# Binder edits against a DUF3168 domain-containing protein

Target, a DUF3168 domain-containing protein: MSIQAHADAILARLRATANLTVYPEPDSPAQVPAGAEPPYVSVHITTRYDLGPSLAMESGRAVTTVTCHCVGGNAIAARAVAQLVSGALLDFVPTIAGRTCWPIRQDPVDNPPRPDESTGQLVMDLVAQYRLETLPG

Starting minibinder: MSEIERRILRRLMRDPELLRDFLRYPRLFDEALREARRRSGGGDEEISELAFRLFIRKARAQRAREAS

Co-folded model of the target and the binder:
């Protein structure tokens, strides 16, 4: 329940962003559908808990890592998608029931966009990573 | 990232409607930029300005074709 709440909050924030197509879509089993046309961001979210004052998983500090594949039809488009993602996530404080949330930070990475032909057409993929920390209460 | 790419990105991020067109038609922008480089004898600012003028025209025409 609580792990999904962290992912839900981040995805909701991204989906509310103008000009940004976000995968996975709500209630979709596929991350990026076959034939998806840029621009879009593909988002992978992992939440880990530290041990808290009780052994219940949700009693501890949670660290959520958000990996965003920012995809555009050319390199500048991929960078523009990444800046839209940054505008949505950087310094954002989510509201998650039962959790005190800190502002989202970006891991400092200077990645150029990389070419990717795996979908059958050449797109440019820029990876950006963000971190959300929460505590119970 | 090159100076002209920085100018392009800065302009796009200030103008949501232009950004929407750019994201939808990045190949039209690539065409506009190539044409601007051929026609301009100036530096990055002049090339960028011409590229956006050409791009806006190309994008408007493409939207009209898609609407018909």
């Amino acid at each position: 329940m609580s792990i999904q709440a962290h992912a839900d909050a981040i995805l909701a924030r991204l989906r509310a962003t103008a000009n940004l197509t976000v995968y996975p879509e709500p209630d979709s089993p596929a991350q990026v559908p076959a034939g998806a046309e840029p621009p879009y961001v593909s988002v992978h979210i992992t939440t880990r808990y530290d041990l808290g004052p009780s052994l219940a998983m949700e009693s501890g500090r949670a660290v959520t890592t958000v990996t965003c594949h920012c995809v555009g039809g050319n390199a500048i488009a991929a960078r523009a998608v990444a800046q839209l993602v940054s505008g949505a996530l950087l310094d954002f404080v989510p509201t998650i029931a039962g959790r005190t949330c800190w502002p989202i930070r970006q891991d400092p990475v200077d990645n150029p966009p990389r070419p990717d032909e795996s979908t059958g057409q050449l797109v440019m993929d820029l990876v950006a990573q963000y971190r959300l920390e929460t505590l119970p209460g | 990232m090159s100076e002209i790419e920085r100018r392009i990105l800065r302009r796009l991020m200030r103008d949501p409607e232009l950004l929407r067109d750019f994201l939808r038609y990045p190949r039209l922008f690539d065409e506009a930029l190539r044409e601007a480089r051929r026609r301009s004898g100036g530096g990055d600012e002049e090339i960028s300005e011409l590229a956006f003028r050409l791009f806006i025209r190309k994008a408007r025409a493409q939207r009209a074709r898609e609407a018909s």

Every structure and binding outcome here came from prediction, not measurement.

## D to H at position 30

The first design changed D30 in binder helix 3, which hydrogen-bonded to target N74. With histidine, predicted affinity fell far below that of the starting design, which remained the incumbent. H30 found no steady partner, while binder L23 lost target A77 and binder P26 lost target G73. The ring probably fitted poorly against this target loop.

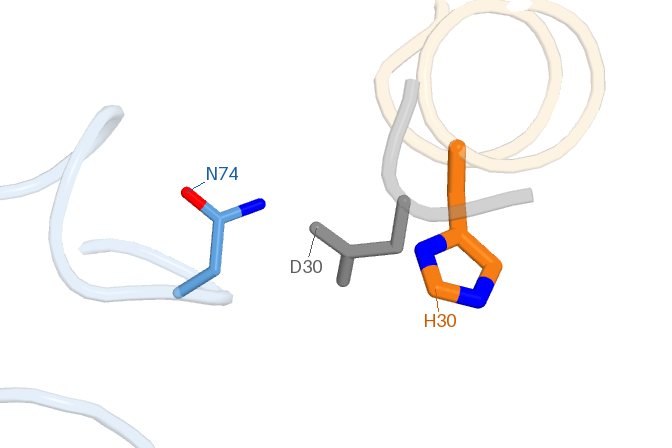
D (gray) to H (orange) at position 30, with target N74 in blue. The close-ups each come from a single predicted structure, whose polar contacts are dashed; the description keeps to bonds found in a majority of the models.

## M to Y at position 13

Binder M13, in helix 1, lay against target A80, Q83 and L84. Much weaker binding was computed for tyrosine. The binder could not be placed reliably, so a clash between the rigid ring and the target helix was only a guess.

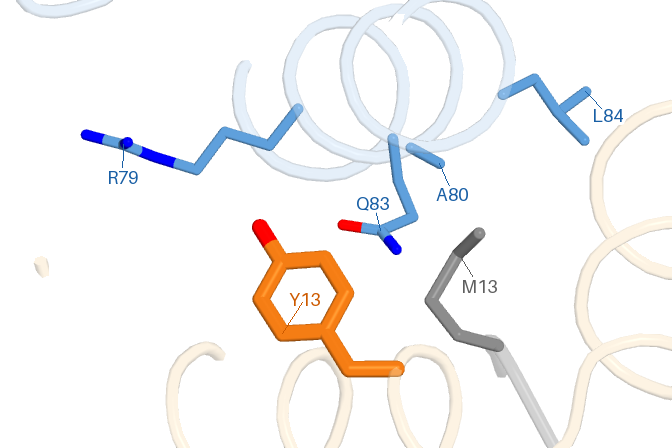
M to Y at position 13, with target R79, A80, Q83 and L84.

## M to R at position 13

Arginine replaced the same methionine beside target A80, Q83 and L84. Engagement was predicted to suffer. R13 hydrogen-bonded to target Q83 but gave up methionine's packing, and contacts shifted elsewhere. Both replacements suggested a preference for a flexible, nonpolar side chain here.

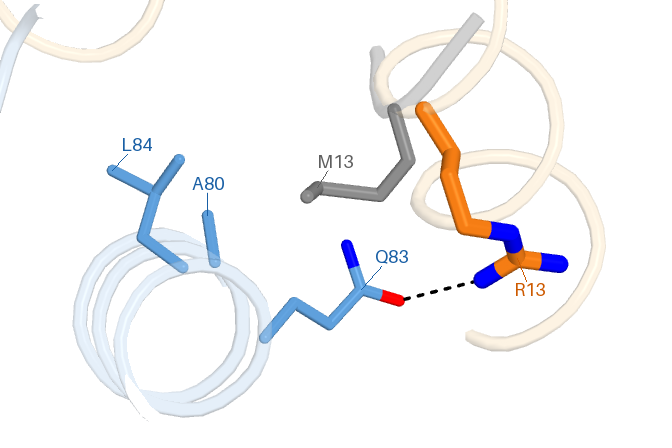
M to R at position 13, with target A80, Q83 and L84.

## L to P at position 19

Binder L19, in helix 2, touched target L84. With proline, modelled affinity dropped sharply, and no dependable bound arrangement emerged. Proline lacks a backbone amide hydrogen and may have disrupted the helix, besides removing leucine's packing.

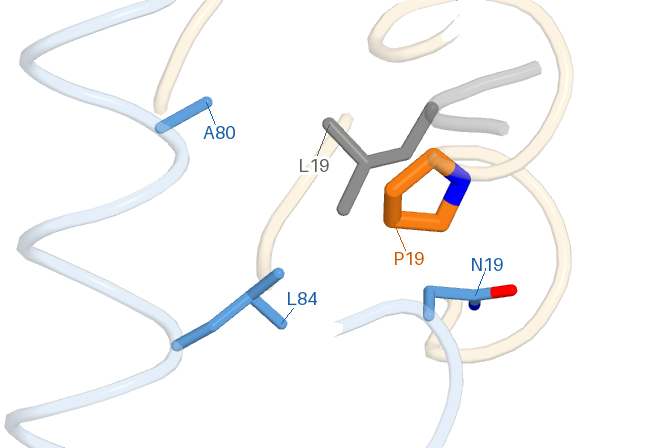
L to P at position 19, with target N19, A80 and L84.

## E to Y at position 5

Binder E5, in helix 1, rested on target I76. The calculation for tyrosine gave far weaker binding than the incumbent's. Y5 still rested on that isoleucine, so the contacts did not explain the loss.

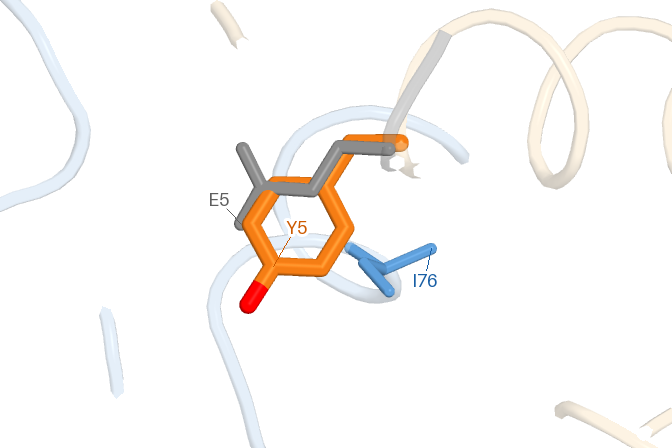
E to Y at position 5, with target I76.

## R to K at position 63

Binder R63, in helix 4, had no steady contact with the target. Lysine was predicted to enhance engagement, and this design became the incumbent. K63 kept the positive charge and likewise had no lasting target partner, leaving the gain unexplained.

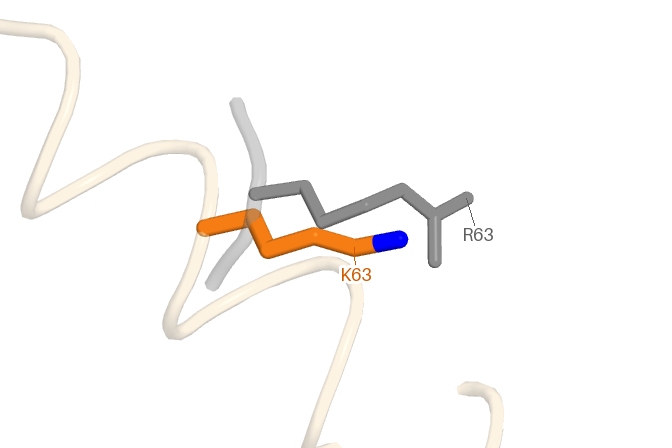
R to K at position 63, with no target residue near enough to draw.

## R to A at position 10

Binder R10 sat in helix 1 without a consistent target contact. With alanine, predicted affinity rose, and the edit joined K63 in the incumbent. A10 made no steady contact either. Alanine's tendency to form helices may have helped, but the contacts offered no explanation.

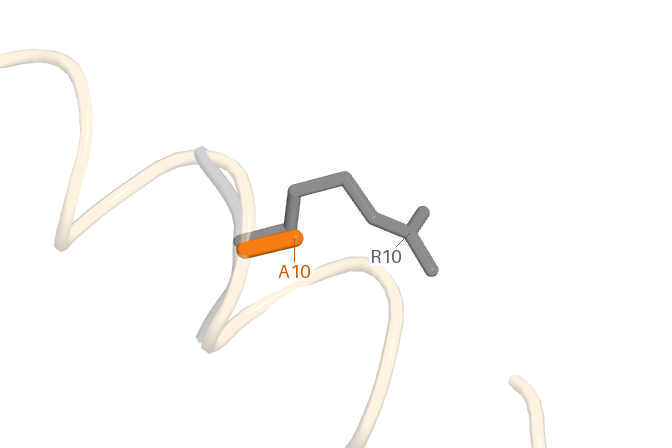
R to A at position 10, with no target residue near enough to draw.

## L to K at position 23

Binder L23, in helix 2, nestled against target P39 and A77. Computed binding was much weaker with lysine, and the binder's placement was uncertain. Burying a charge against these nonpolar residues was plausibly costly.

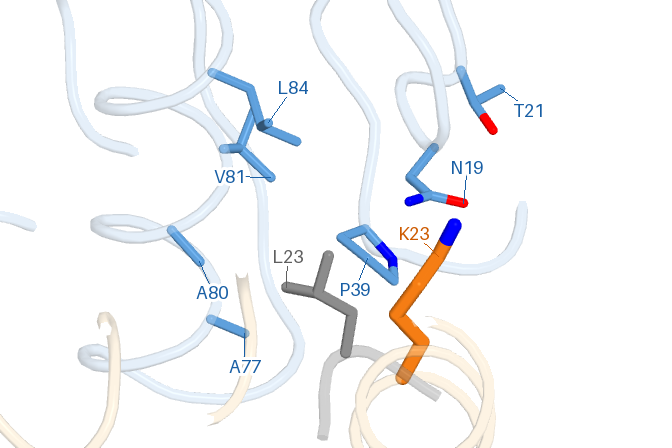
L to K at position 23, with target residues including P39 and A77.

## L to Q at position 19

This design put glutamine in place of the helix 2 leucine that touched target L84. Predicted engagement was severely impaired. Q19 kept that contact and added a hydrogen bond to target N19, but binder M13 lost target L84. As with proline, giving up leucine's hydrophobic bulk may have been the cost.

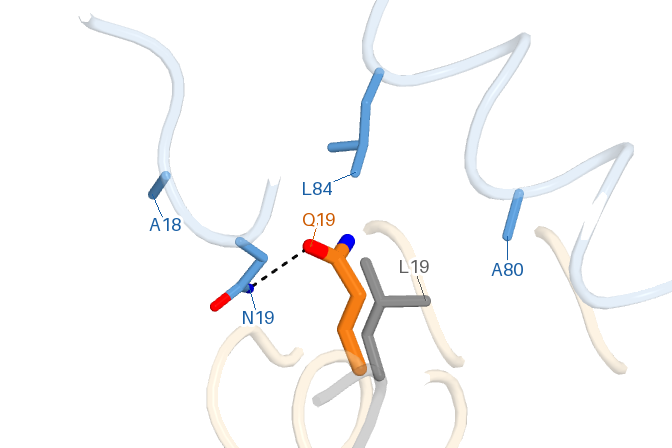
L to Q at position 19, with target A18, N19, A80 and L84.

## L to Y at position 23

Tyrosine replaced the leucine on target P39 and A77. Expected affinity fell steeply. Y23 kept both contacts, reached target A80 and V81, and hydrogen-bonded to the latter's backbone. However, binder M13 and L19 lost target L84, and binder P26 lost its backbone hydrogen bond to target N74. The large ring seemingly displaced its neighbors.

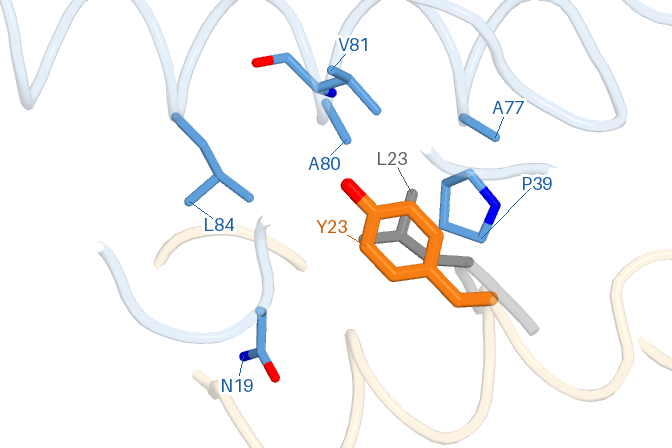
L to Y at position 23, with target residues including P39, A77, A80 and V81.

## P to A at position 26

In the incumbent, P26 of helix 3 lay against target G73 and N74, with a backbone hydrogen bond to the latter. Tighter binding was computed for alanine, which was carried forward with A10 and K63. A26 made the same contacts, so they did not explain the gain. A small residue free of proline's backbone constraint perhaps settled more easily against the loop.

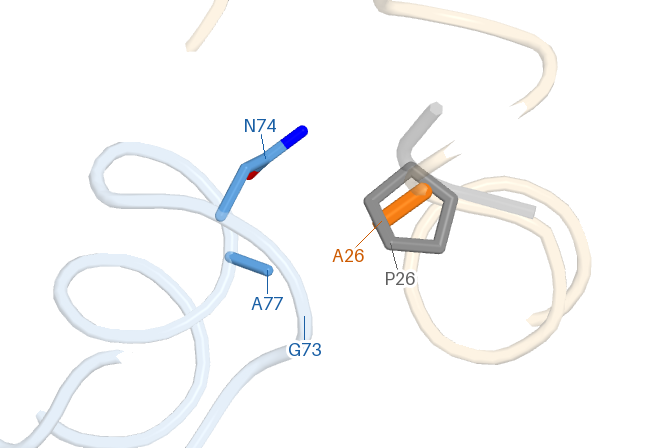
P to A at position 26, with target G73, N74 and A77.

## A to L at position 26

Leucine replaced the new alanine beside target G73 and N74. Modelled engagement suffered greatly. L26 touched target A77 instead of the loop and lost the backbone hydrogen bond. Binder L23 also lost target A77, and binder D30 stopped packing against target N74. The site probably lacked room for leucine.

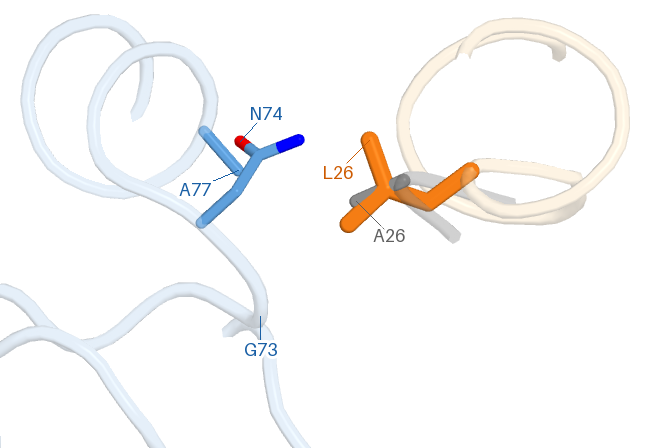
A to L at position 26, with target G73, N74 and A77.

## M to D at position 1

M1, in the binder's opening loop, leaned on target R79. With aspartate, predicted affinity fell. D1 only grazed that arginine, and although binder E5 gained a salt bridge to it, binder M13 lost target A80. Charge pairing apparently did not repay the lost packing.

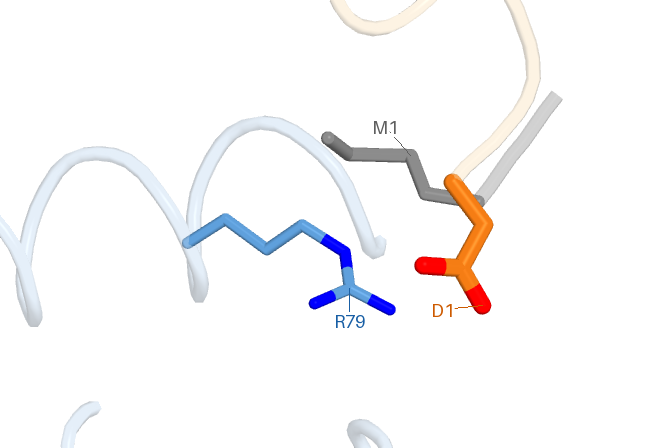
M to D at position 1, with target R79.

## L to F at position 23

This design set phenylalanine where leucine met target P39 and A77. Binding was computed to be far weaker. F23 kept those partners and added target A80, V81 and L84, but binder A26 no longer packed against target G73 and N74. As with tyrosine, extra local contact seemed to compromise the fit elsewhere.

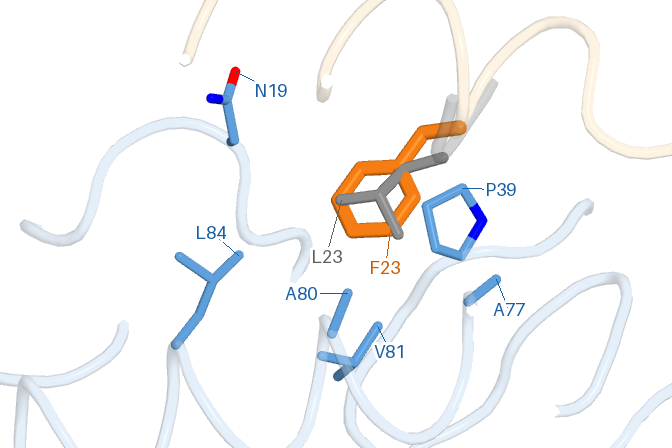
L to F at position 23, with target residues including P39, A77, V81 and L84.

## A to F at position 26

Phenylalanine replaced the helix 3 alanine lying against target G73 and N74. Engagement was predicted to be heavily impaired. F26 touched target P38 and G73, but its backbone hydrogen bond was gone, and neither it nor binder D30 packed against target N74. Bulk again appeared to unseat this region.

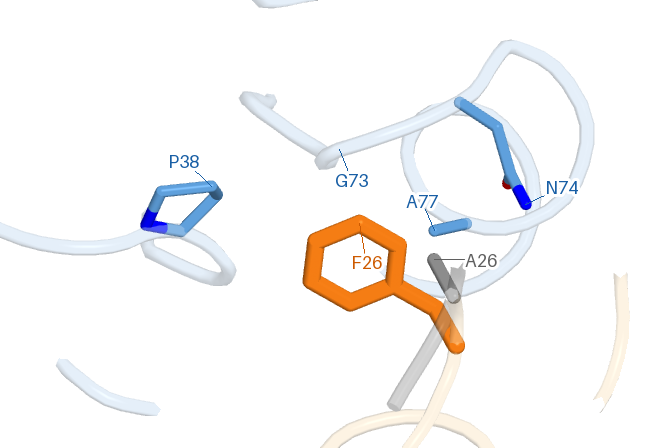
A to F at position 26, with target P38, G73, N74 and A77.

## L to M at position 23

Methionine took over from the leucine contacting target P39 and A77. Modelled affinity fell a long way. M23 kept target P39 but traded A77 for L84, suggesting that leucine's branched shape mattered beyond its hydrophobicity.

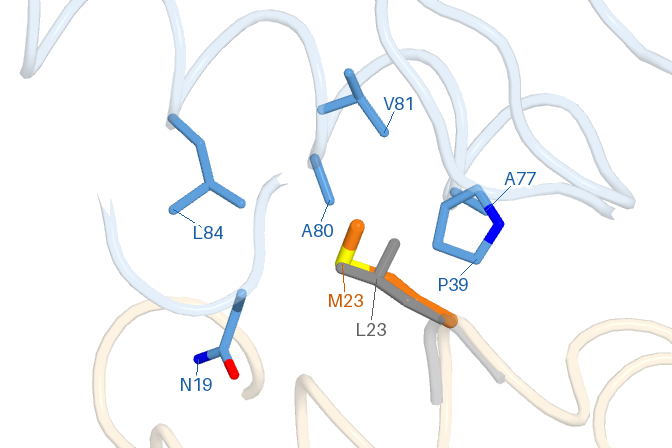
L to M at position 23, with target residues including P39, A77 and L84.

## L to H at position 23

Histidine replaced the same leucine on target P39 and A77. Weaker binding was computed relative to the incumbent. H23 kept both partners, while binder F22 gained target N74 and binder L19 lost target L84. Matching leucine's contacts may have made this compact, polar ring less costly than the other replacements.

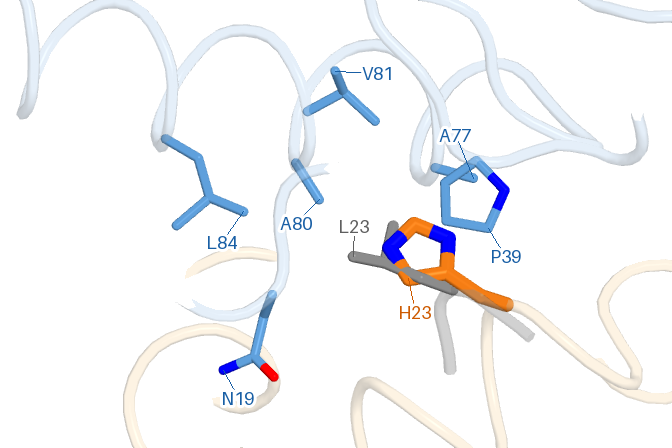
L to H at position 23, with target residues including P39 and A77.

## D to T at position 30

The incumbent's D30 both hydrogen-bonded to target N74 and packed against it. With threonine, expected engagement was greatly reduced. T30 kept a hydrogen bond but lost the packing, and binder M13 lost target A80. Together with the histidine result, this suggested that aspartate's shape or charge mattered.

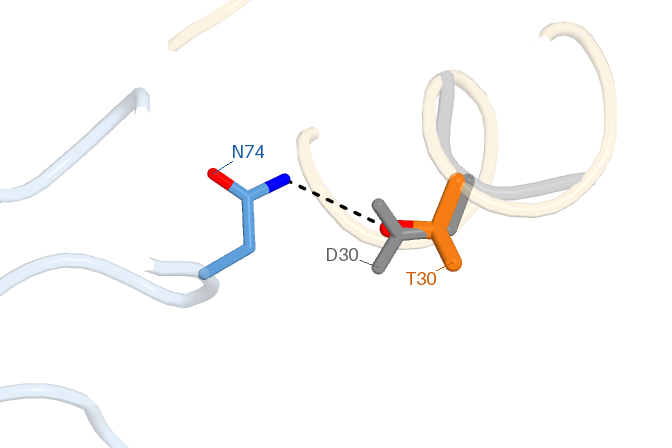
D to T at position 30, with target N74.

## The edits carried forward

The best design combined R to A at position 10, P to A at position 26 and R to K at position 63. Its interface was confidently modelled, and its predicted binding was far stronger than the starting design's.

Its sequence: MSEIERRILARLMRDPELLRDFLRYARLFDEALREARRRSGGGDEEISELAFRLFIRKARAQKAREAS

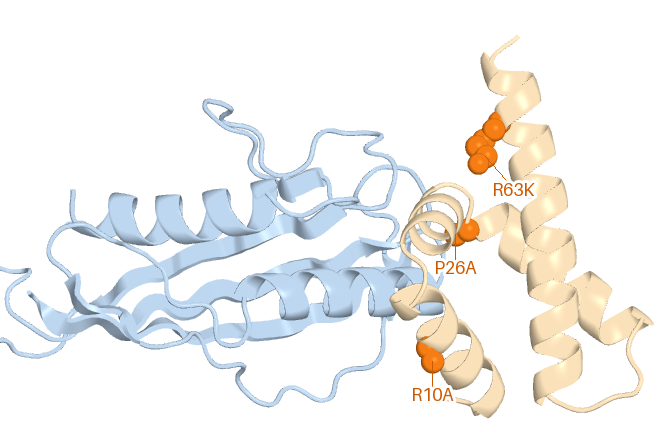
The final complex, with the target pale blue, the binder pale orange and the edited side chains at positions 10, 26 and 63 as orange spheres.

## What the predictions favored

The predictions favored mostly nonpolar packing along the target helix from I76 to L84, supplied by binder M1, E5, I8, L9, M13, L19, F22 and L23. Methionine was preferred at positions 1 and 13, glutamate at 5, and leucine at 19 and 23, the last bridging target P39 and A77. Binder I8, L9 and F22 went untested, as did R20, which touched target N19.

At the target's G73 and N74 loop, they favored a small alanine at binder position 26, with its backbone hydrogen bond intact, and aspartate at 30. Binder A10 and K63 helped without steady target contacts.

The edits to avoid were aromatic replacements at the tested interface positions, bulk at 26, proline at 19, and polar or charged substitutes for the nonpolar contacts. New hydrogen bonds, a salt bridge and broader packing all failed to improve predicted binding when existing contacts were lost.